Mutations in a minibinder against a bacterial RNA methyltransferase domain protein

The starting design was a helical minibinder of 73 residues with no reliably predicted position on its target, a bacterial RNA 2-O ribose methyltransferase substrate binding domain-containing protein. All structures and binding outcomes described here were computed, not measured.

Target sequence: MKEEIIYGINPVMEALRGKRRAFELFLAGMGTEKRLEKLLRLAAERRVPVRHREKEDISRLCGTEFHQGVALRVEPFAYAELDEVVAKWKETGERGLFLILDSVQDPHNLGAIIRSAACAGVHGVIIPRDRAVGVTASVEKTSAGAVETVLIARVANLVQAMEALKQEGFWIYGTAADAAASLYEQDFTGNVALVIGGEGEGIRPLVRKRCDFLVSIPIRGGVSSLNASVAGGVMLFEVVRQRLGSG

Starting binder sequence: QRPPIELSPMAQQVVEALMEKYGIDELTEEEFRKVQEIVHRLYKEAKRKGLSAEEYYERLAKELKQFFEELQQ

The two are predicted to dock like this:
């Protein structure tokens, strides 16, 4: 059976609060930090054995020194099926908000985008199997554990996933620097899916053609583009802003 | 100059499909302006009425079909 190592106080805390099976907690030293005390109590409640290790041993397990002296051995991250995500959204009775990531390959960008998605209350994040980074320990860390709180679907074909959402009544909005309409001119009423492109070329041509609309984020000063995670956050929170205004 | 409103990718595909169906290679500037007006009006109505994107495209295809049929006399 495969097992994964995740690390850092917040990611480990979020994993222990969730439903993901945890096998061992590794600690360097006997910390007195309040968050470490909470972590130990949660591990005890979940009956997760605690193993004390040297800092260097934890670094070896994690493949990084940036673990804060904490690592957790867990079952592999479980992606949701797209129809499961859609079904869960329908149970809420809320207007849908989905995030579709095309060609996001940098784990820092993926983690930051997922953190923003969790904060915006998205019902699901859709990533492709190819030309994308998956949910790794690095993504766990950069999302501050938010990957444990959001449904993430990994699909073989983004176009098919987009068509499935359209059949559920979703409007699909893609970001493009060359789009004539700004996001601030767009009416985000109804069920909304946002498509965010990766570094470099942005949204692939075939995905771009399947968007209902393309929108730009106005940029001043001649810089060619925003960081993908920043663009994702701006798009997500404009939808949130409009929904709050509608009351 | 045309209004700043461009056709969305999906609206563009609907227009292109109908142009091919009716054997129309190009639209005059006036004809394109009328298409833009139809697209924009139906979009505003769809948002006001709370229609889905699918319902919007069904209405768009229906009205554009009628427009292109009238061009053929």
């Amino acid at each position: 059976m495969k097992e994964e190592i995740i690390y850092g106080i917040n990611p480990v805390m979020e994993a222990l609060r969730g439903k993901r099976r945890a096998f061992e907690l590794f600690l360097a030293g006997m910390g007195t930090e309040k968050r470490l005390e909470k972590l130990l109590r949660l591990a005890a409640e979940r009956r997760v054995p605690v193993r004390h290790r040297e800092k260097e041993d934890i670094s070896r397990l994690c493949g990084t020194e940036f673990h804060q002296g904490v690592a957790l051995r867990v079952e592999p991250f479980a992606y949701a099926e797209l129809d499961e995500v859609v079904a869960k959204w329908k149970e809420t009775g809320e207007r849908g908000l989905f995030l579709i990531l095309d060609s996001v390959q940098d784990p820092h960008n993926l983690g930051a985008i997922i953190r923003s998605a969790a904060c915006a209350g998205v019902h699901g994040v859709i990533i492709p199997r190819d030309r994308a980074v998956g949910v790794t320990a690095s993504v766990e860390k950069t999302s501050a554990g938010a990957v444990e709180t959001v449904l993430i679907a990994r699909v073989a074909n983004l176009v098919q996933a987009m068509e499935a959402l359209k059949q559920e009544g979703f409007w699909i909005y893609g970001t493009a620097a060359d789009a004539a309409a700004s996001l601030y001119e767009q009416d985000f009423t109804g069920n909304v899916a946002l498509v965010i492109g990766g570094e470099g070329e942005g949204i692939r041509p075939l995905v771009r053609k399947r968007c209902d609309f393309l929108v730009s984020i106005p940029i001043r000063g001649g810089v060619s583009s925003l960081n993908a995670s920043v663009a994702g956050g701006v798009m997500l929170f404009e939808v949130v802003r409009q929904r709050l205004g509608s009351g | 100059q045309r209004p700043p409103i461009e056709l969305s990718p999906m609206a563009q595909q609907v227009v292109e499909a109908l142009m091919e169906k009716y054997g129309i290679d190009e639209l005059t500037e006036e004809e394109f302006r009328k298409v833009q007006e139809i697209v924009h009006r139906l979009y505003k109505e769809a948002k006001r009425k709370g229609l889905s994107a699918e319902e919007y495209y069904e209405r768009l295809a229906k009205e554009l079909k009628q427009f292109f049929e009238e061009l053929q006399q």

Each candidate was made by mutating the best binder so far, termed the baseline, and was compared with it.

1. Predicted engagement of the target by the S8L variant waned. Leucine replaced a small polar side chain in the loop before the binder's first helix. Neither version docked in a definite way, so no contact explained the decline.

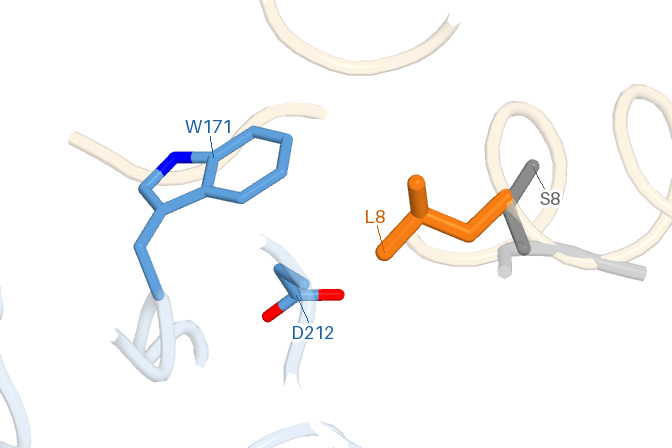
S8L near target Trp171 and Asp212, with the old binder laid onto the new pose, the old side chain gray, the new one orange and target residues blue. Here and below, any dashes link polar atoms that lie close in one sampled model; the description keeps to bonds found in a majority of the models.

2. The modelled interface after Q13K/A53I was plausibly less stable. Helix 1 gained a positive charge and helix 3 a bulky, branched side chain. The binder's placement stayed uncertain, and the two effects could not be separated.

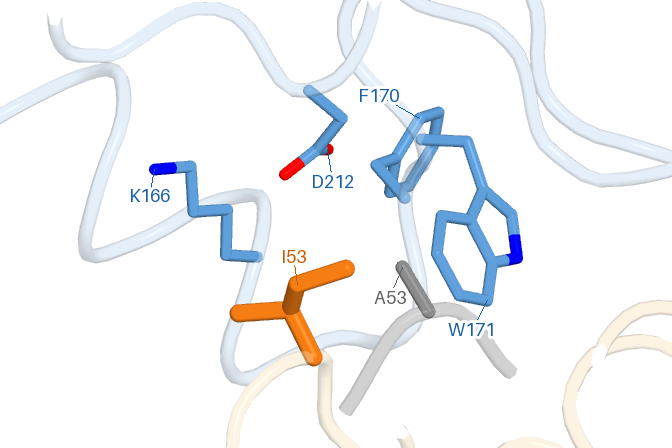
A53I with target Lys166, Phe170, Trp171 and Asp212.

3. On evaluation, the S52F/A53I binder was predicted to bind about as strongly as the baseline. Added hydrophobic bulk where a loop enters helix 3 did not settle it on the target, and the pair was not kept.

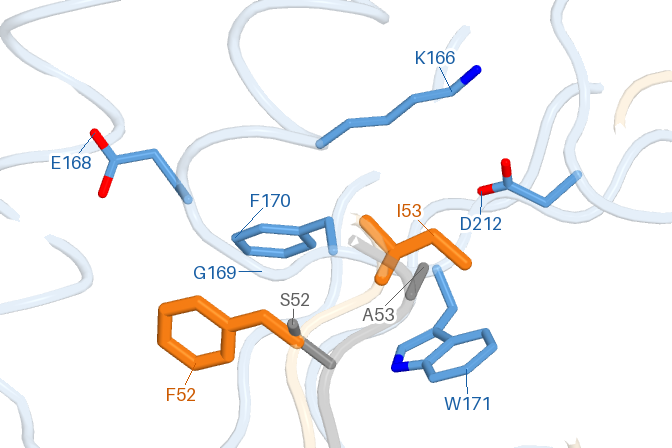
S52F/A53I with target Lys166, Glu168, Gly169, Phe170, Trp171 and Asp212.

4. The A53L/Y57N variant, modelled in complex with the target, was seemingly a weaker binder. Within helix 3, alanine grew to leucine and an aromatic ring gave way to a short amide. There were no dependable contacts from which to infer a cause.

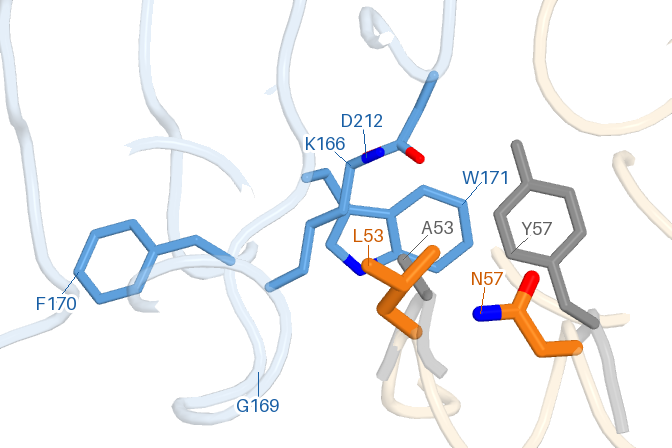
A53L/Y57N with target Lys166, Gly169, Phe170, Trp171 and Asp212.

5. Here S8H lowered predicted binding. An imidazole ring in this loop, like leucine before it, left the binder without a defined docking position.

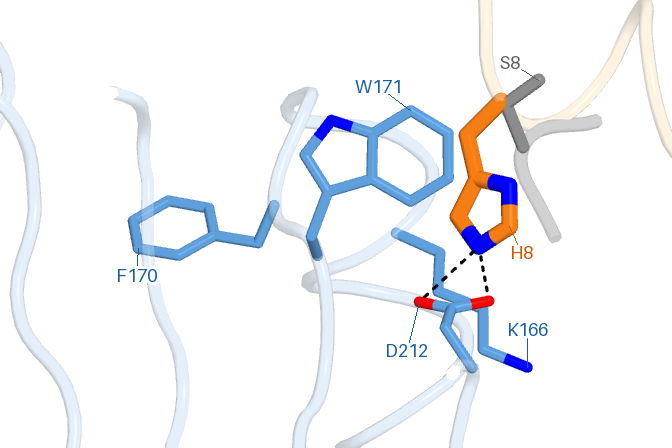
S8H near target Lys166, Phe170, Trp171 and Asp212, with the old binder superimposed on the new pose.

6. By the model's reckoning, the M10S/K47F variant was a weaker binder than the baseline. Helix 1 lost a hydrophobic side chain, while helix 2 exchanged a flexible, charged one for a ring. The complex was too uncertain to implicate either mutation.

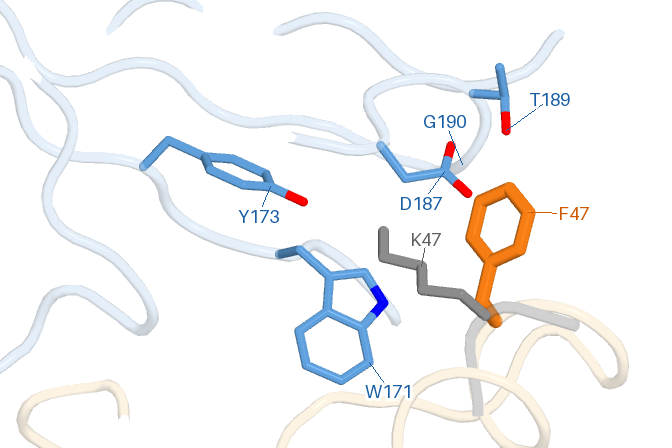
K47F with target Trp171, Tyr173, Asp187 and Thr189.

7. Computed engagement of the target by the Y43H variant weakened. Histidine shortened this helix 2 side chain and removed its hydroxyl. The tyrosine's size or reach may have mattered, although no trustworthy pose showed how.

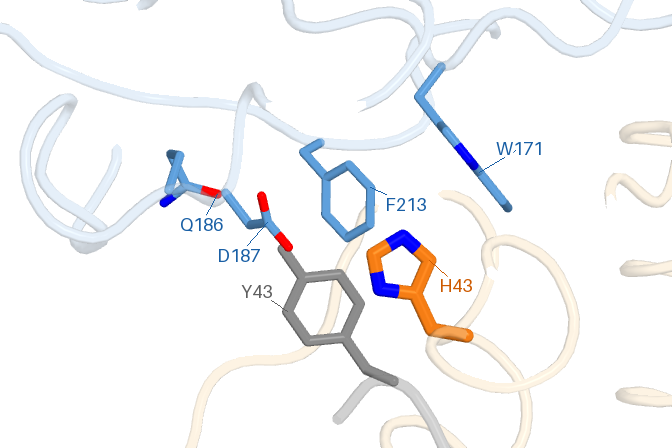
Y43H with target Trp171, Gln186, Asp187 and Phe213.

8. The predicted interface after Q13I/K47T was plausibly less stable. Long polar side chains in helices 1 and 2 became beta-branched ones, which generally suit helices less well. Docking remained unresolved and offered no explanation.

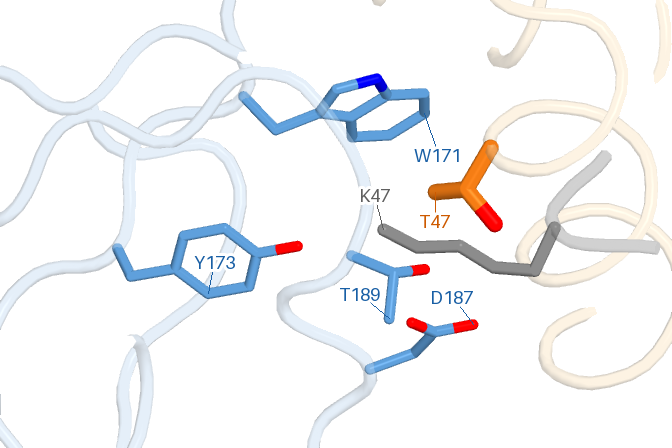
K47T with target Trp171, Tyr173, Asp187 and Thr189.

9. When P9K/A53I was evaluated, it was predicted to bind more weakly than the baseline. A flexible lysine replaced the rigid proline opening helix 1, alongside the larger side chain in helix 3. No reliable contacts emerged, and the starting design remained the baseline.

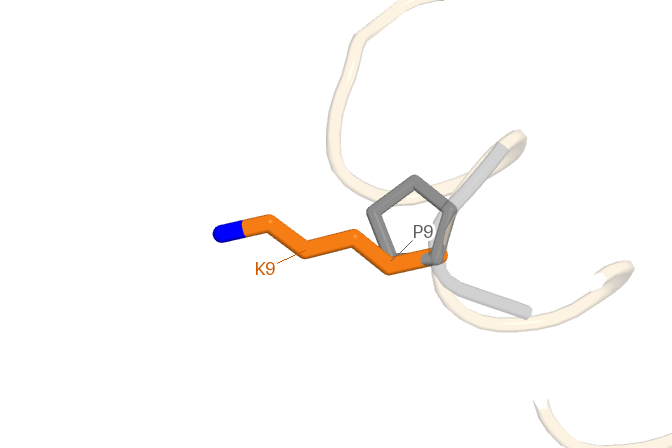
P9K with the old binder laid onto the new pose and no target residue near enough to draw.

10. The S8P/M10L variant, modelled with the target, was seemingly a stronger binder and became the baseline. It adopted a defined pose, with Pro8 in the loop resting against target Phe213 and Leu10 in helix 1 lying along target Arg210, Cys211 and Asp212. Proline restricts the backbone and often pairs well with aromatic rings, while leucine offers a less flexible nonpolar surface than methionine. Either or both could have helped to seat the start of the helix.

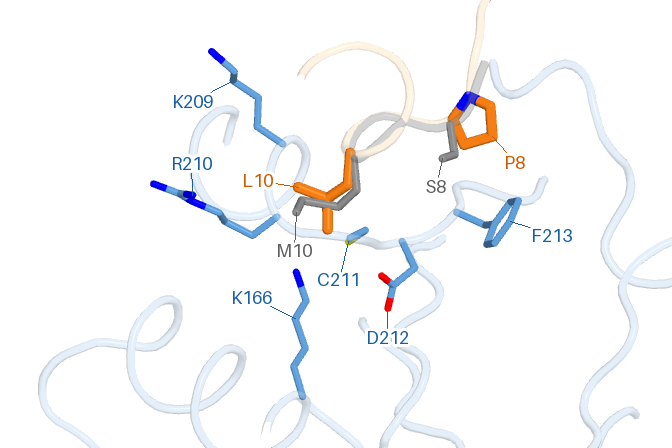
S8P/M10L with target Lys209, Arg210, Cys211, Asp212 and Phe213.

11. Here L10A/A53G sharply lowered predicted binding. In the baseline, Leu10 had covered target Arg210, Cys211 and Asp212, and Ala53 had touched target Trp171. With both side chains trimmed, the defined pose disappeared. Lost packing was a likely cause, perhaps compounded by glycine loosening helix 3, but neither mutation was tested alone.

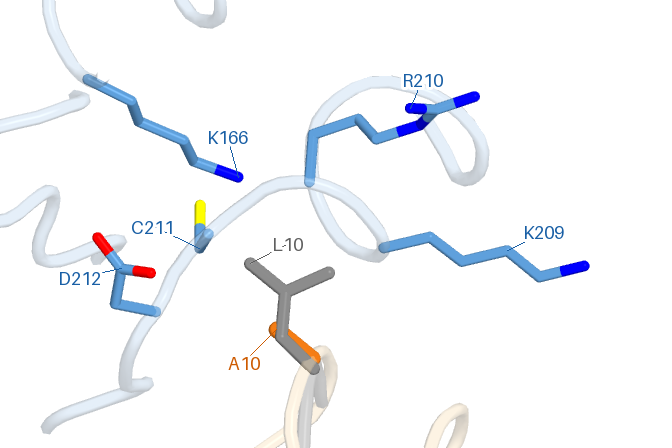
L10A with target Lys209, Arg210, Cys211 and Asp212.

12. By the model's reckoning, the A53S/E54L variant bound more strongly than the baseline, and both mutations were carried forward. Ser53 kept alanine's contact with target Trp171 and added a hydrogen bond to the backbone of target Phe170. Glu54 had made no lasting contact, whereas Leu54 lay against target Gln167. Nearby, the backbone of binder Leu51 gained a hydrogen bond to target Trp171. The pair appeared to add polar anchoring and nonpolar packing without crowding the tryptophan, though the share of each mutation was unknown.

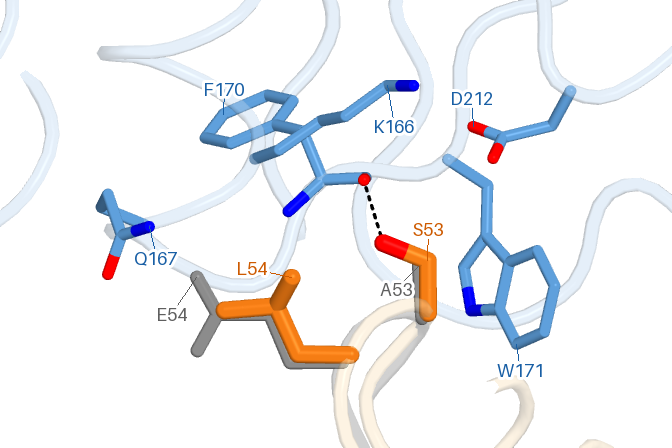
A53S/E54L with target Lys166, Gln167, Phe170, Trp171 and Asp212.

13. Predicted engagement of the target by the S53G/L54E variant fell steeply. The mutations removed the serine side chain that had met target Phe170 and Trp171 and the leucine that had met target Gln167, and the binder could no longer be placed reliably. Glu54 had been compatible with a defined pose in candidate 10, whereas both variants carrying Gly53 lost theirs. This suggested a need for a side chain at position 53, without excluding a cost from losing Leu54.

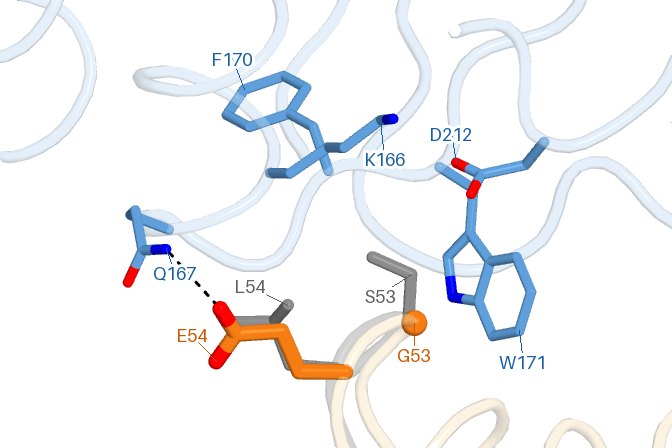
S53G/L54E with target Lys166, Gln167, Phe170, Trp171 and Asp212.

14. The modelled interface after Y57K was plausibly far more stable, and this candidate became the baseline. Tyr57 in helix 3 had both touched and hydrogen-bonded to target Asp212, yet Lys57 made no persistent target contact. The gains lay elsewhere, as binder Pro9 reached target Asp212 and binder Tyr43 reached target Asp187. Removing the ring may have let the binder settle more closely, and a positive charge may have suited the nearby aspartate without forming a stable salt bridge. Removal of the ring was no guarantee, since Y57N had fared worse when paired with A53L in the starting design.

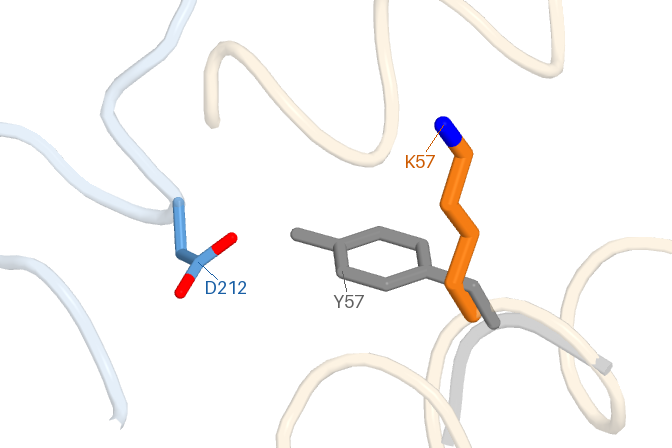
Y57K with target Asp212.

15. On evaluation, the P9I/S52Y binder was predicted to bind far more weakly than the baseline. Pro9 had fitted against target Asp212, Phe213 and Leu214. Ile9 instead touched target Lys209 and Leu214, with a hydrogen bond between its backbone and that of target Asp212. In the loop, Tyr52 met target Gly169 just as serine had. The binder shifted, and its Tyr43 lost a hydrogen bond to target Tyr173, suggesting that added bulk at one or both positions disturbed the wider fit.

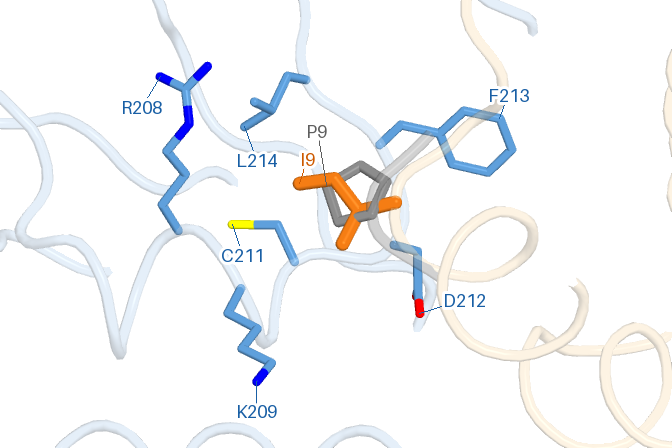
P9I with target Arg208, Lys209, Asp212, Phe213 and Leu214.

16. The P9I/L51V variant, modelled in the complex, was seemingly a much weaker binder. Ile9 lay against target Arg208 and Leu214, giving up proline's packing with target Asp212 and Phe213. Val51 preserved the loop's backbone hydrogen bond to target Trp171, but binder Tyr43 lost its bond to target Gln186. Both Ile9 candidates thus lost this position's contact with Phe213 and a hydrogen bond from Tyr43. That made P9I the likelier cause, although it was never isolated.

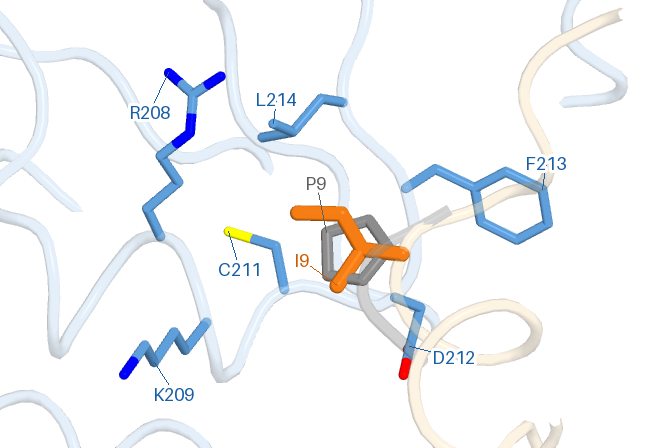
P9I with target Arg208, Lys209, Asp212, Phe213 and Leu214.

The best design was candidate 14, which carried S8P/M10L/A53S/E54L/Y57K. It had a confidently modelled interface and was predicted to bind far better than the starting design.

Final binder sequence: QRPPIELPPLAQQVVEALMEKYGIDELTEEEFRKVQEIVHRLYKEAKRKGLSSLEYKERLAKELKQFFEELQQ

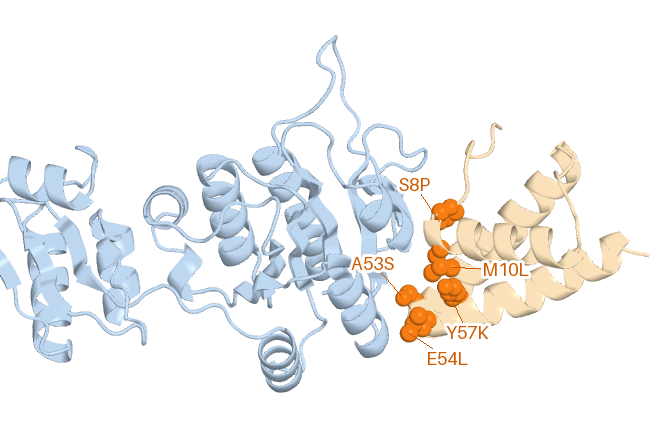
The whole final complex, with the target pale blue, the binder pale orange and side chains that differ from the start as orange spheres.

Overall, the predictions favored a binder that covered target Trp171 and Phe213 and formed hydrogen bonds around them, often to exposed backbone. Compact, rigid Pro8 and Pro9 sat against target Phe213. Nonpolar Leu10 lay against target Asp212, with a hydrogen bond joining their backbones, and polar Gln13 bonded to the backbone of target Lys209. In helix 2, the favored side chains could both pack and donate hydrogen bonds. Tyr43 and Lys47 flanked target Trp171 and, between them, bonded to target Tyr173 and Gln186 and the backbone of Asp187 and Thr189.

Binder Ala46, Tyr56 and the Leu51 backbone also met target Trp171. Beside them, the predictions favored a small polar Ser53, bonded to the target's Phe170 backbone and Asp212, together with a nonpolar Leu54 against target Lys166 and Gln167. At position 57 they preferred lysine to tyrosine, despite the loss of a direct contact. They disfavored histidine at position 43 and leucine or histidine at position 8 in the starting design. On the evidence of paired mutations, they also argued against isoleucine at position 9, a small side chain at position 10 and glycine at position 53.